# An antibody Fv against MerD, one variant at a time

Our target was MerD, a helix-turn-helix transcription regulator from Methylacidiphilum. Its site was a largely helical surface, where aliphatic and aromatic side chains lay among charged ones.

The target sequence, possibly one domain of the protein: MKVQEKENNQALSILVAGEGKIRVYSLETLSRETGIDTEIIAIYLRMGLIRPCEYSHNDLLFNDDTVFLLKQFERLRLEYKMGFQAIRRFYRILKAL

The starting antibody: VH: QVQLQESGPGLVKPSETLSLTCTVSGFSGSPSFWHWVRQAPGKGLEWLGVIFSGGLDAYNTPFTSRLTISVDTSKNQFSLKLSSVTAADTAVYYCARGELEYFGHWGQGTLVTVSS VL: EIVLTQSPDFQSVTPKEKVTITCRASQSVSNYLHWYQQKPDQSPKLLIKHASTLESGIPSRFSGSGSGTDFTLTINSLEAEDAATYYCQQTNGHPITFGQGTKLEIK

Folding the sequences together gives this model.
Amino acid sequence: MKVQEKENNQALSILVAGEGKIRVYSLETLSRETGIDTEIIAIYLRMGLIRPCEYSHNDLLFNDDTVFLLKQFERLRLEYKMGFQAIRRFYRILKAL
Amino acid sequence: QVQLQESGPGLVKPSETLSLTCTVSGFSGSPSFWHWVRQAPGKGLEWLGVIFSGGLDAYNTPFTSRLTISVDTSKNQFSLKLSSVTAADTAVYYCARGELEYFGHWGQGTLVTVSS
Amino acid sequence: EIVLTQSPDFQSVTPKEKVTITCRASQSVSNYLHWYQQKPDQSPKLLIKHASTLESGIPSRFSGSGSGTDFTLTINSLEAEDAATYYCQQTNGHPITFGQGTKLEIK
């Protein structure tokens, strides 16, 4: 739990040849951007519902697609009262895996 | 009670886009996942795809390049567009509501024939 | 893709008798297997959800059993209105798939 979250700016843009600037997030800046506790984001990560982006070789970094997914999963959890296992099962239907 | 009704042209020419709309009436308050399923004449059921909440969607593998499902919440409608159709796309098309996994509510179905 | 194979493809059955339809999955679907009835010129109707849970409004003569790869739909005392095609459906993995169908006719 970080008291310094509003001072911790780890949302970065990285320059990728042929793709331009891509915004990346740490776990803490994901939490700030989405309003979701890092403990909850960690559950989504452990269950394979989100993955670090391809530019996170040595760091745990995520992209804007992860922000979008987290917001959708939290709508399912909080507004639709779905448990994490139900969200995971539905997400398996959405993915080819 | 939730009710679904498909609408759209019954005849589509080859290579054109098949476009259908499902109108939803009645409100349950439960989570809803909006599916399209089709059935070729005399054949079984084939799942096409789903959309829910904020536009998160998924498509059956053969359709990923030519199928789009969309939602118009202001009209209580969701739609299907299937591009580049052939005679193999001739089928009865159903819209269905999933509460998560199983489909408890289905439209009546609409036959779409792909023919010159 | 998870393939569901139903057996038999077709069965002609005497009223009042017990009917058993099977569905075999090419890999485990746990209990995420559902059954539908489709009468001629009608949309499918949900009968059984999660392998064994009877949908509200469905007569108690219908029942489902199984888990993993082998599933059974049973109609304990067949009625004339049960003449239809029956489909199993799995929702354990992408894509959602259906069995090929089992057509029941009344003798």

Everything said here about structures and binding was computed, not measured. Numbering runs sequentially along each chain. I will label antibody residues heavy-chain or light-chain, and their partners belong to MerD. Each variant was built on the best design so far, the baseline.

## CDR-H3 and CDR-L3, from Arg89 to Ala96 of MerD

Let us begin with heavy-chain Glu101Asp. The glutamate, in CDR-H3, lay against Arg89 and formed a salt bridge with it. The prediction was a loss of affinity. The variant could not be placed reliably, so we can only guess that the shorter side chain positioned its charge poorly.

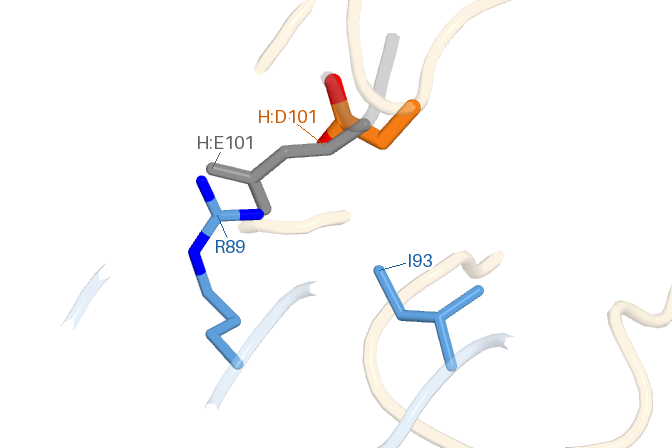
Heavy-chain Glu101Asp, with the old side chain gray, the new one orange, and target Arg89 and Ile93 blue. The close-ups each come from a single predicted structure, whose polar contacts are dashed; the description keeps to bonds found in a majority of the models.

Light-chain His94Tyr replaced a CDR-L3 histidine that hydrogen-bonded to the Ile93 backbone and touched Ile93, Lys95 and Ala96. It was predicted to be affinity-lowering. No trustworthy pose emerged, though the larger ring may have fitted badly beside that backbone.

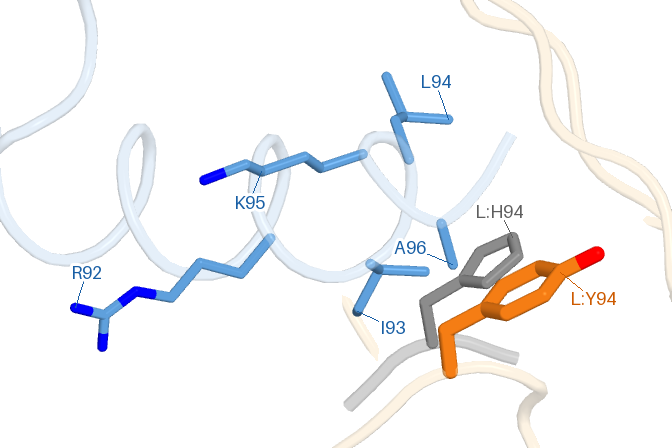
Light-chain His94Tyr beside target Ile93, Lys95 and Ala96.

Heavy-chain Glu101Asp with light-chain His94Leu altered both the Arg89 salt-bridge partner and the Ile93 hydrogen-bond partner. With both made, binding was expected to be far poorer. The geometry was again uncertain, but leucine's side chain cannot hydrogen-bond, which plausibly added to the aspartate's cost.

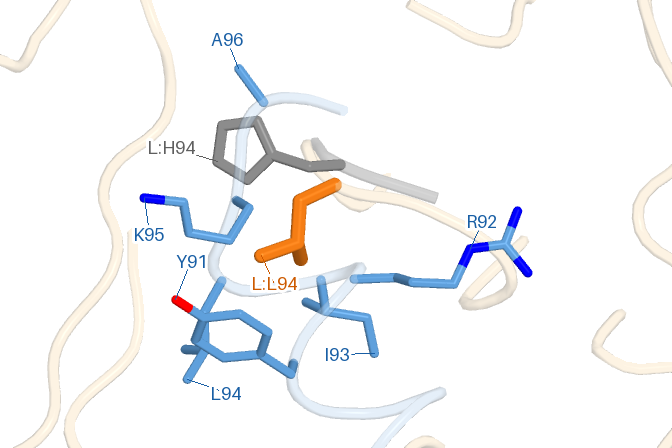
Light-chain His94Leu, overlaid on the baseline pose, near target Ile93, Lys95 and Ala96.

## CDR-H2, near MerD's Arg75 and Leu94

Heavy-chain Ser53Val changed a serine that only grazed Arg75. Against the baseline, its predicted binding was about equivalent, so the serine stayed. A backbone hydrogen bond to Arg75 appeared while heavy-chain Leu100 lost Met82, perhaps an even trade.

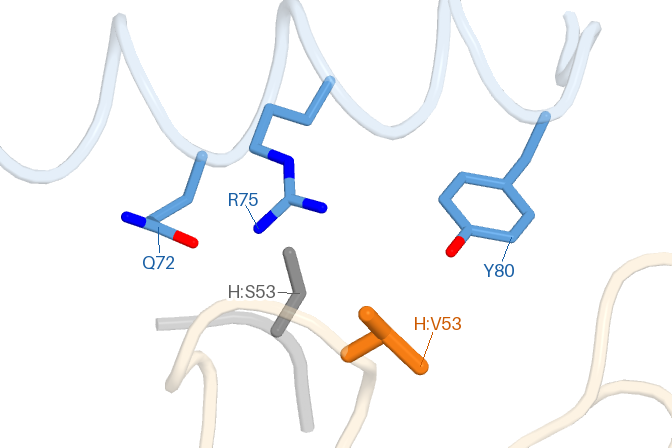
Heavy-chain Ser53Val with target Gln72, Arg75 and Tyr80.

Heavy-chain Ala58Gly removed a methyl group that rested on Leu94. Predicted affinity showed a large gain, and this became the baseline. Glycine hardly reached Leu94, but heavy-chain Val50 now did, heavy-chain Phe52 met Arg75, and heavy-chain Gly54 made a backbone hydrogen bond to Gln72. A smaller, more flexible residue probably let the loop settle against the target.

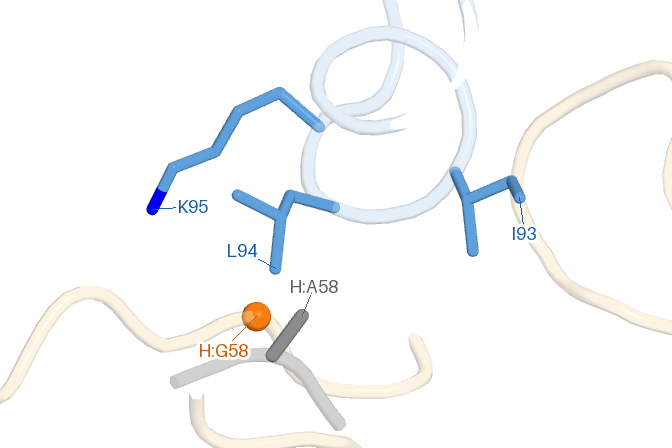
Heavy-chain Ala58Gly with target Ile93, Leu94 and Lys95.

## CDR-L3 and CDR-H3, around MerD's Arg89 and Phe90

Light-chain Thr91Ser trimmed a residue whose backbone hydrogen-bonded to Arg89. It was modelled as roughly affinity-preserving and was not kept. Serine lacked that bond and just brushed Ile93, suggesting that neither the bond nor the methyl mattered much.

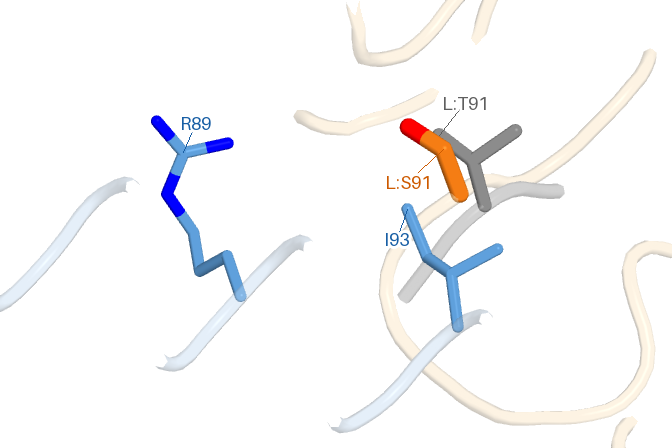
Light-chain Thr91Ser with target Arg89 and Ile93.

Next came light-chain Thr91Asp with light-chain His94Asn. The threonine bonded to Arg89, while the histidine now bonded to the backbones of Arg92 and Leu94 and lay along Ile93 through Ala96. With this pair, binding was expected to be far poorer. Aspartate added a salt bridge to Arg89, and asparagine bonded to the Ile93 and Lys95 backbones but packed only against Ile93. Heavy-chain Trp47 gained Ile93, whereas heavy-chain Val50 and Asp57 lost their contacts with Leu94 and Lys95. The new bonds apparently could not repay the disturbance.

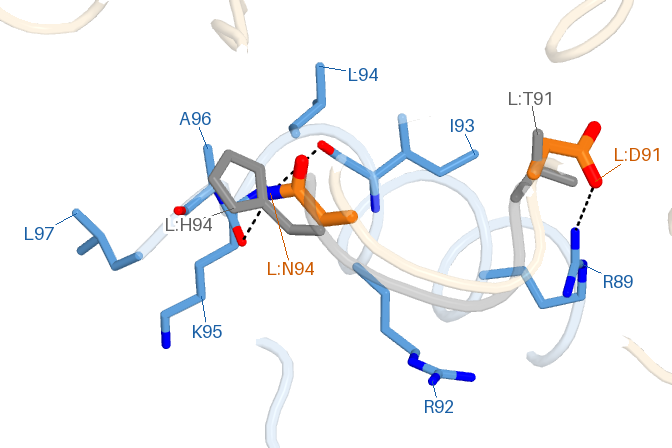
Light-chain Thr91Asp and His94Asn with target Arg89, Ile93 and Lys95.

Light-chain His94Asn alone replaced that same histidine along Arg92 through Ala96. Its computed binding was judged worse than the baseline's. Asparagine kept much of the contact but lost Leu94, and heavy-chain contacts shifted, so the ring may have fitted this stretch better. The pair had fared worse still, which suggests that the aspartate carried its own cost.

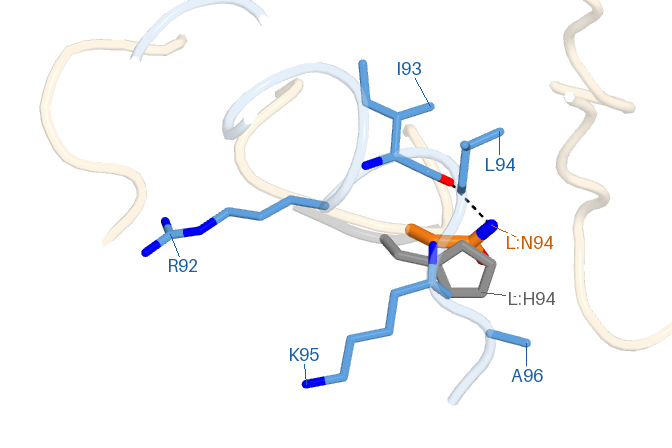
Light-chain His94Asn along target Arg92 through Ala96.

Heavy-chain Leu100Tyr enlarged a CDR-H3 residue lying against Met82 and Phe90. Predicted affinity was near parity, and leucine stayed. Tyrosine touched the same partners, so this spot seemed to tolerate a ring without rewarding it.

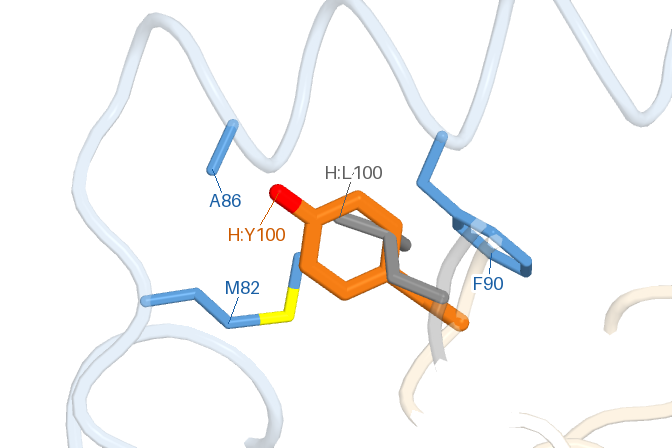
Heavy-chain Leu100Tyr with target Met82, Ala86 and Phe90.

## CDR-H2, along MerD's Gln72 to Tyr80

Now consider heavy-chain Phe52Leu with heavy-chain Gly54Phe. The old phenylalanine touched Arg75, Leu76, Tyr80 and Phe90, and the glycine's backbone bonded to Gln72. The pair was predicted to be affinity-enhancing and became the baseline. Leucine kept Leu76, Tyr80 and Phe90, while the new ring covered Arg75, Leu76 and Tyr80. Heavy-chain Ser32 and Ser53 gained backbone hydrogen bonds to Tyr80, though some packing elsewhere was lost. Moving the ring plausibly covered this helix better, but neither substitution was tested alone.

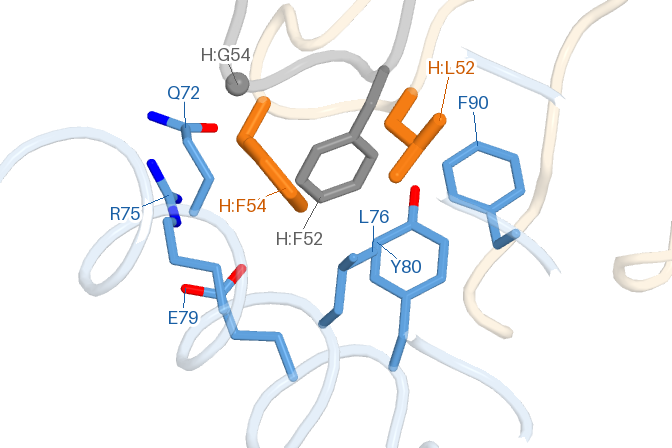
Heavy-chain Phe52Leu and Gly54Phe with target Arg75, Leu76, Tyr80 and Phe90.

Heavy-chain Phe54Leu exchanged that ring on Arg75, Leu76 and Tyr80 for a branched side chain. With this change, binding was expected to be poorer. The partners were unchanged, so they do not explain it. Perhaps a flat ring fitted them more closely.

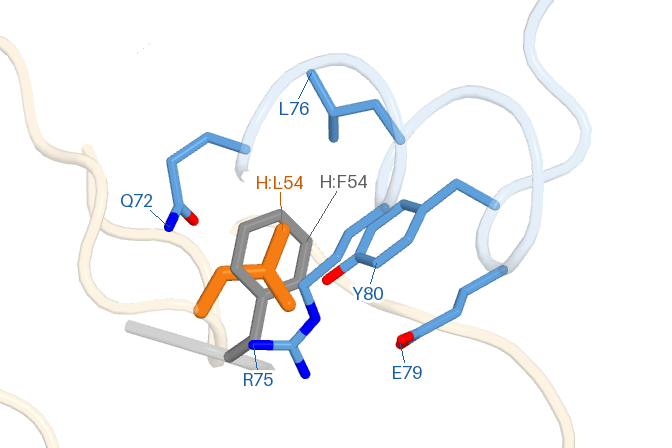
Heavy-chain Phe54Leu with target Arg75, Leu76 and Tyr80.

Heavy-chain Phe54Leu with heavy-chain Gly58Ala changed the same ring and the glycine that skimmed Leu94. Against the baseline, modelled binding was judged far worse. Alanine pressed on Leu94 again, leucine missed Leu76, and light-chain His94 lost Lys95. The steeper fall supported the idea that this methyl hindered the loop's seating.

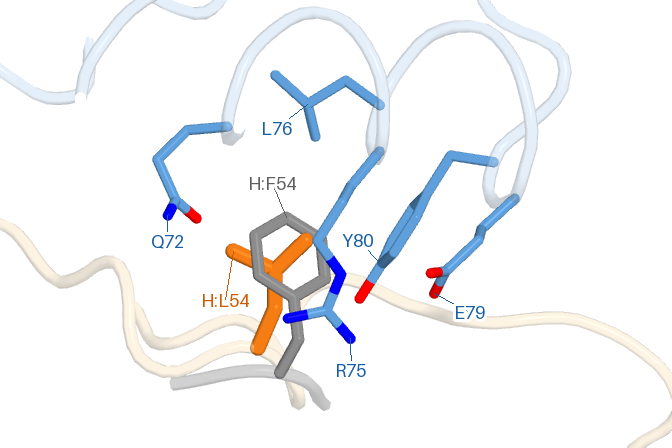
Heavy-chain Phe54Leu in the double variant, near target Arg75, Leu76 and Tyr80.

Heavy-chain Phe54Tyr added a hydroxyl to the ring covering Arg75, Leu76 and Tyr80. The result was a predicted affinity loss. Tyrosine kept those partners and bonded to the Gln72 backbone, while light-chain Asn92 gained bonds to Arg92. These contacts leave the loss unexplained, although stripping water from a hydroxyl can cost more than its bond returns.

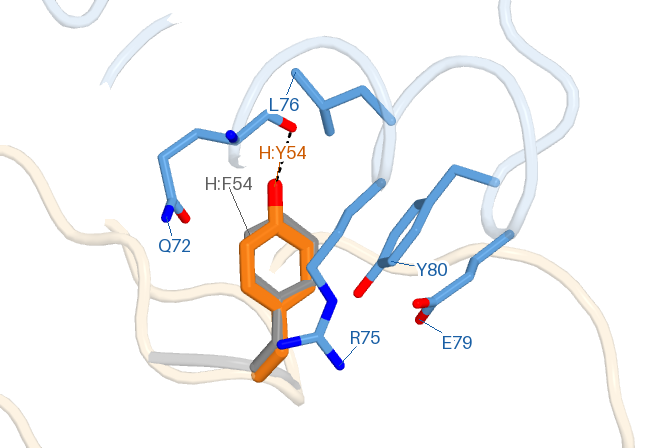
Heavy-chain Phe54Tyr with target Gln72, Arg75, Leu76 and Tyr80.

## CDR-H3 and CDR-L3, between MerD's Arg89 and Ile93

Heavy-chain Glu101Leu put a hydrophobic residue in place of the glutamate salt-bridged to Arg89. It was computed to be affinity-enhancing and became the baseline. Leucine nestled against Phe90 and Ile93. Heavy-chain Leu56 reached Leu76 and heavy-chain Asp57 formed a salt bridge with Lys95, while CDR-L3 gave up some contacts. Recalling the aspartate, we can infer that this position favored nonpolar reach over negative charge.

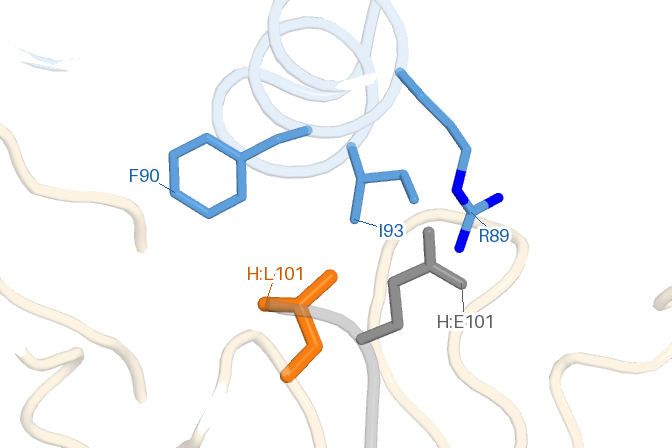
Heavy-chain Glu101Leu with target Arg89, Phe90 and Ile93.

Light-chain Asn92His replaced an asparagine hydrogen-bonded to Arg89. With histidine there, binding was expected to be comparable, and the baseline stood. The ring made only glancing contact with Arg89 and Ile93, so the lost bond was probably worth little.

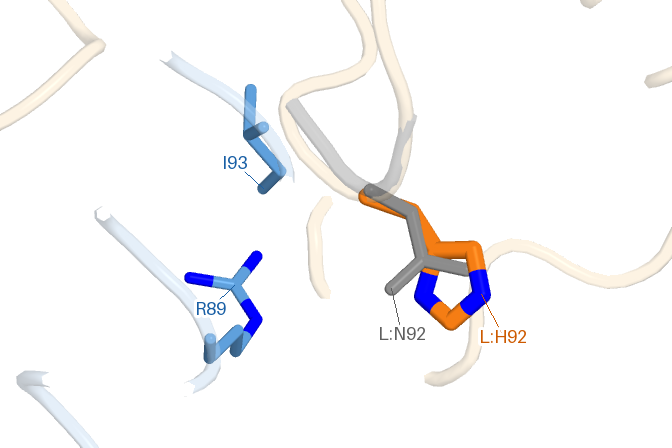
Light-chain Asn92His with target Arg89 and Ile93.

## CDR-H2 and CDR-L3, near MerD's Tyr80 and Lys95

Heavy-chain Leu52Tyr changed the leucine now resting on Tyr80 and Phe90. Its predicted binding was judged far worse than the baseline's. Tyrosine lay on Gln72 and Leu76 instead. Despite some added packing elsewhere, heavy-chain Ser53 lost its bonds to Tyr80 and heavy-chain Phe54 lost Gln72. The neighboring rings may have crowded each other.

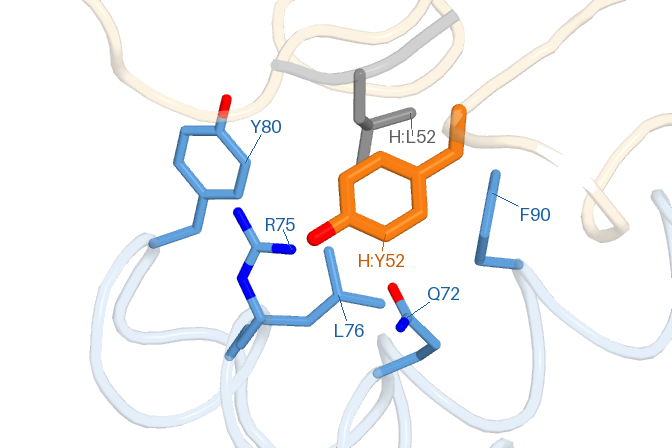
Heavy-chain Leu52Tyr with target Gln72, Leu76, Tyr80 and Phe90.

Light-chain His94Ile replaced the histidine, which here bonded to the Ile93 backbone and touched Ile93 and Ala96. Predicted affinity showed a large loss. Isoleucine met Ile93 and Leu97 without that bond, and heavy-chain Asp57 lost its salt bridge to Lys95. Hydrophobic contact seemed a poor substitute for a polar ring facing backbone.

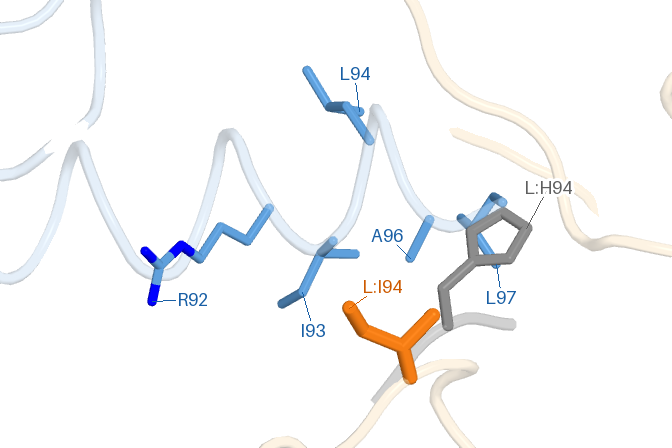
Light-chain His94Ile with target Ile93, Ala96 and Leu97.

Heavy-chain Asp57Ile changed the aspartate that held Lys95 by a salt bridge and a backbone hydrogen bond. It was predicted to be affinity-lowering. Only the backbone bond survived, suggesting that this charge pair contributed.

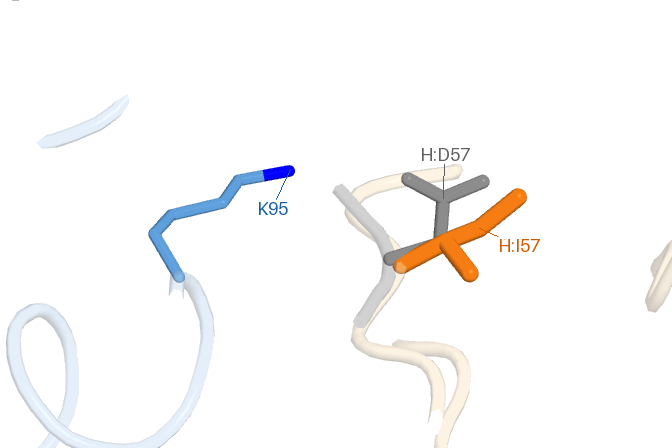
Heavy-chain Asp57Ile with target Lys95.

## The interface as a whole

The best design carried heavy-chain Phe52Leu, Gly54Phe, Ala58Gly and Glu101Leu, with the light chain unchanged. It was predicted to bind far better than the start, with a confidently modelled interface.

Its sequence: VH: QVQLQESGPGLVKPSETLSLTCTVSGFSGSPSFWHWVRQAPGKGLEWLGVILSFGLDGYNTPFTSRLTISVDTSKNQFSLKLSSVTAADTAVYYCARGELLYFGHWGQGTLVTVSS VL: EIVLTQSPDFQSVTPKEKVTITCRASQSVSNYLHWYQQKPDQSPKLLIKHASTLESGIPSRFSGSGSGTDFTLTINSLEAEDAATYYCQQTNGHPITFGQGTKLEIK

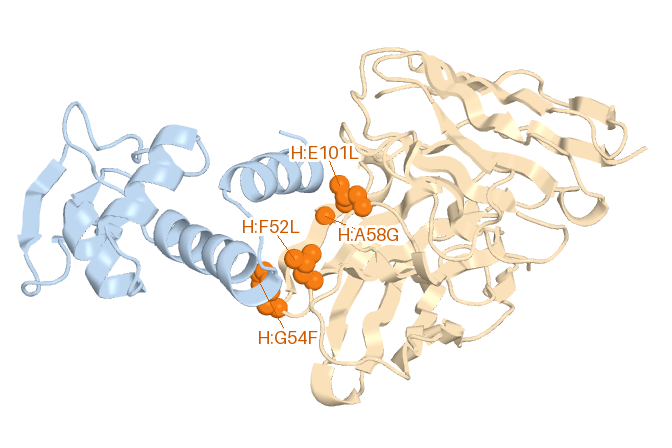
The final complex, with MerD pale blue, the antibody pale orange, and side chains differing from the start as orange spheres.

So what did MerD want from a binder? The predictions favored hydrophobic coverage of Leu76, Tyr80, Phe90 and Ile93, supplied by leucine at heavy-chain 52 together with phenylalanine at 54, and by leucine at heavy-chain 101. They also favored glycine at heavy-chain 58, an acid at heavy-chain 57 facing Lys95, and histidine at light-chain 94 against the Ile93 backbone. Heavy-chain 53 and 100 and light-chain 92 each tolerated the alternative tried, and light-chain 91 accepted serine.

The predictions disfavored tyrosine at heavy-chain 52, leucine or tyrosine in place of heavy-chain Phe54, alanine at heavy-chain 58, aspartate at heavy-chain 101 and probably at light-chain 91, and every tested replacement of light-chain His94. On this surface, they favored close fit over simply adding hydrogen bonds or salt bridges.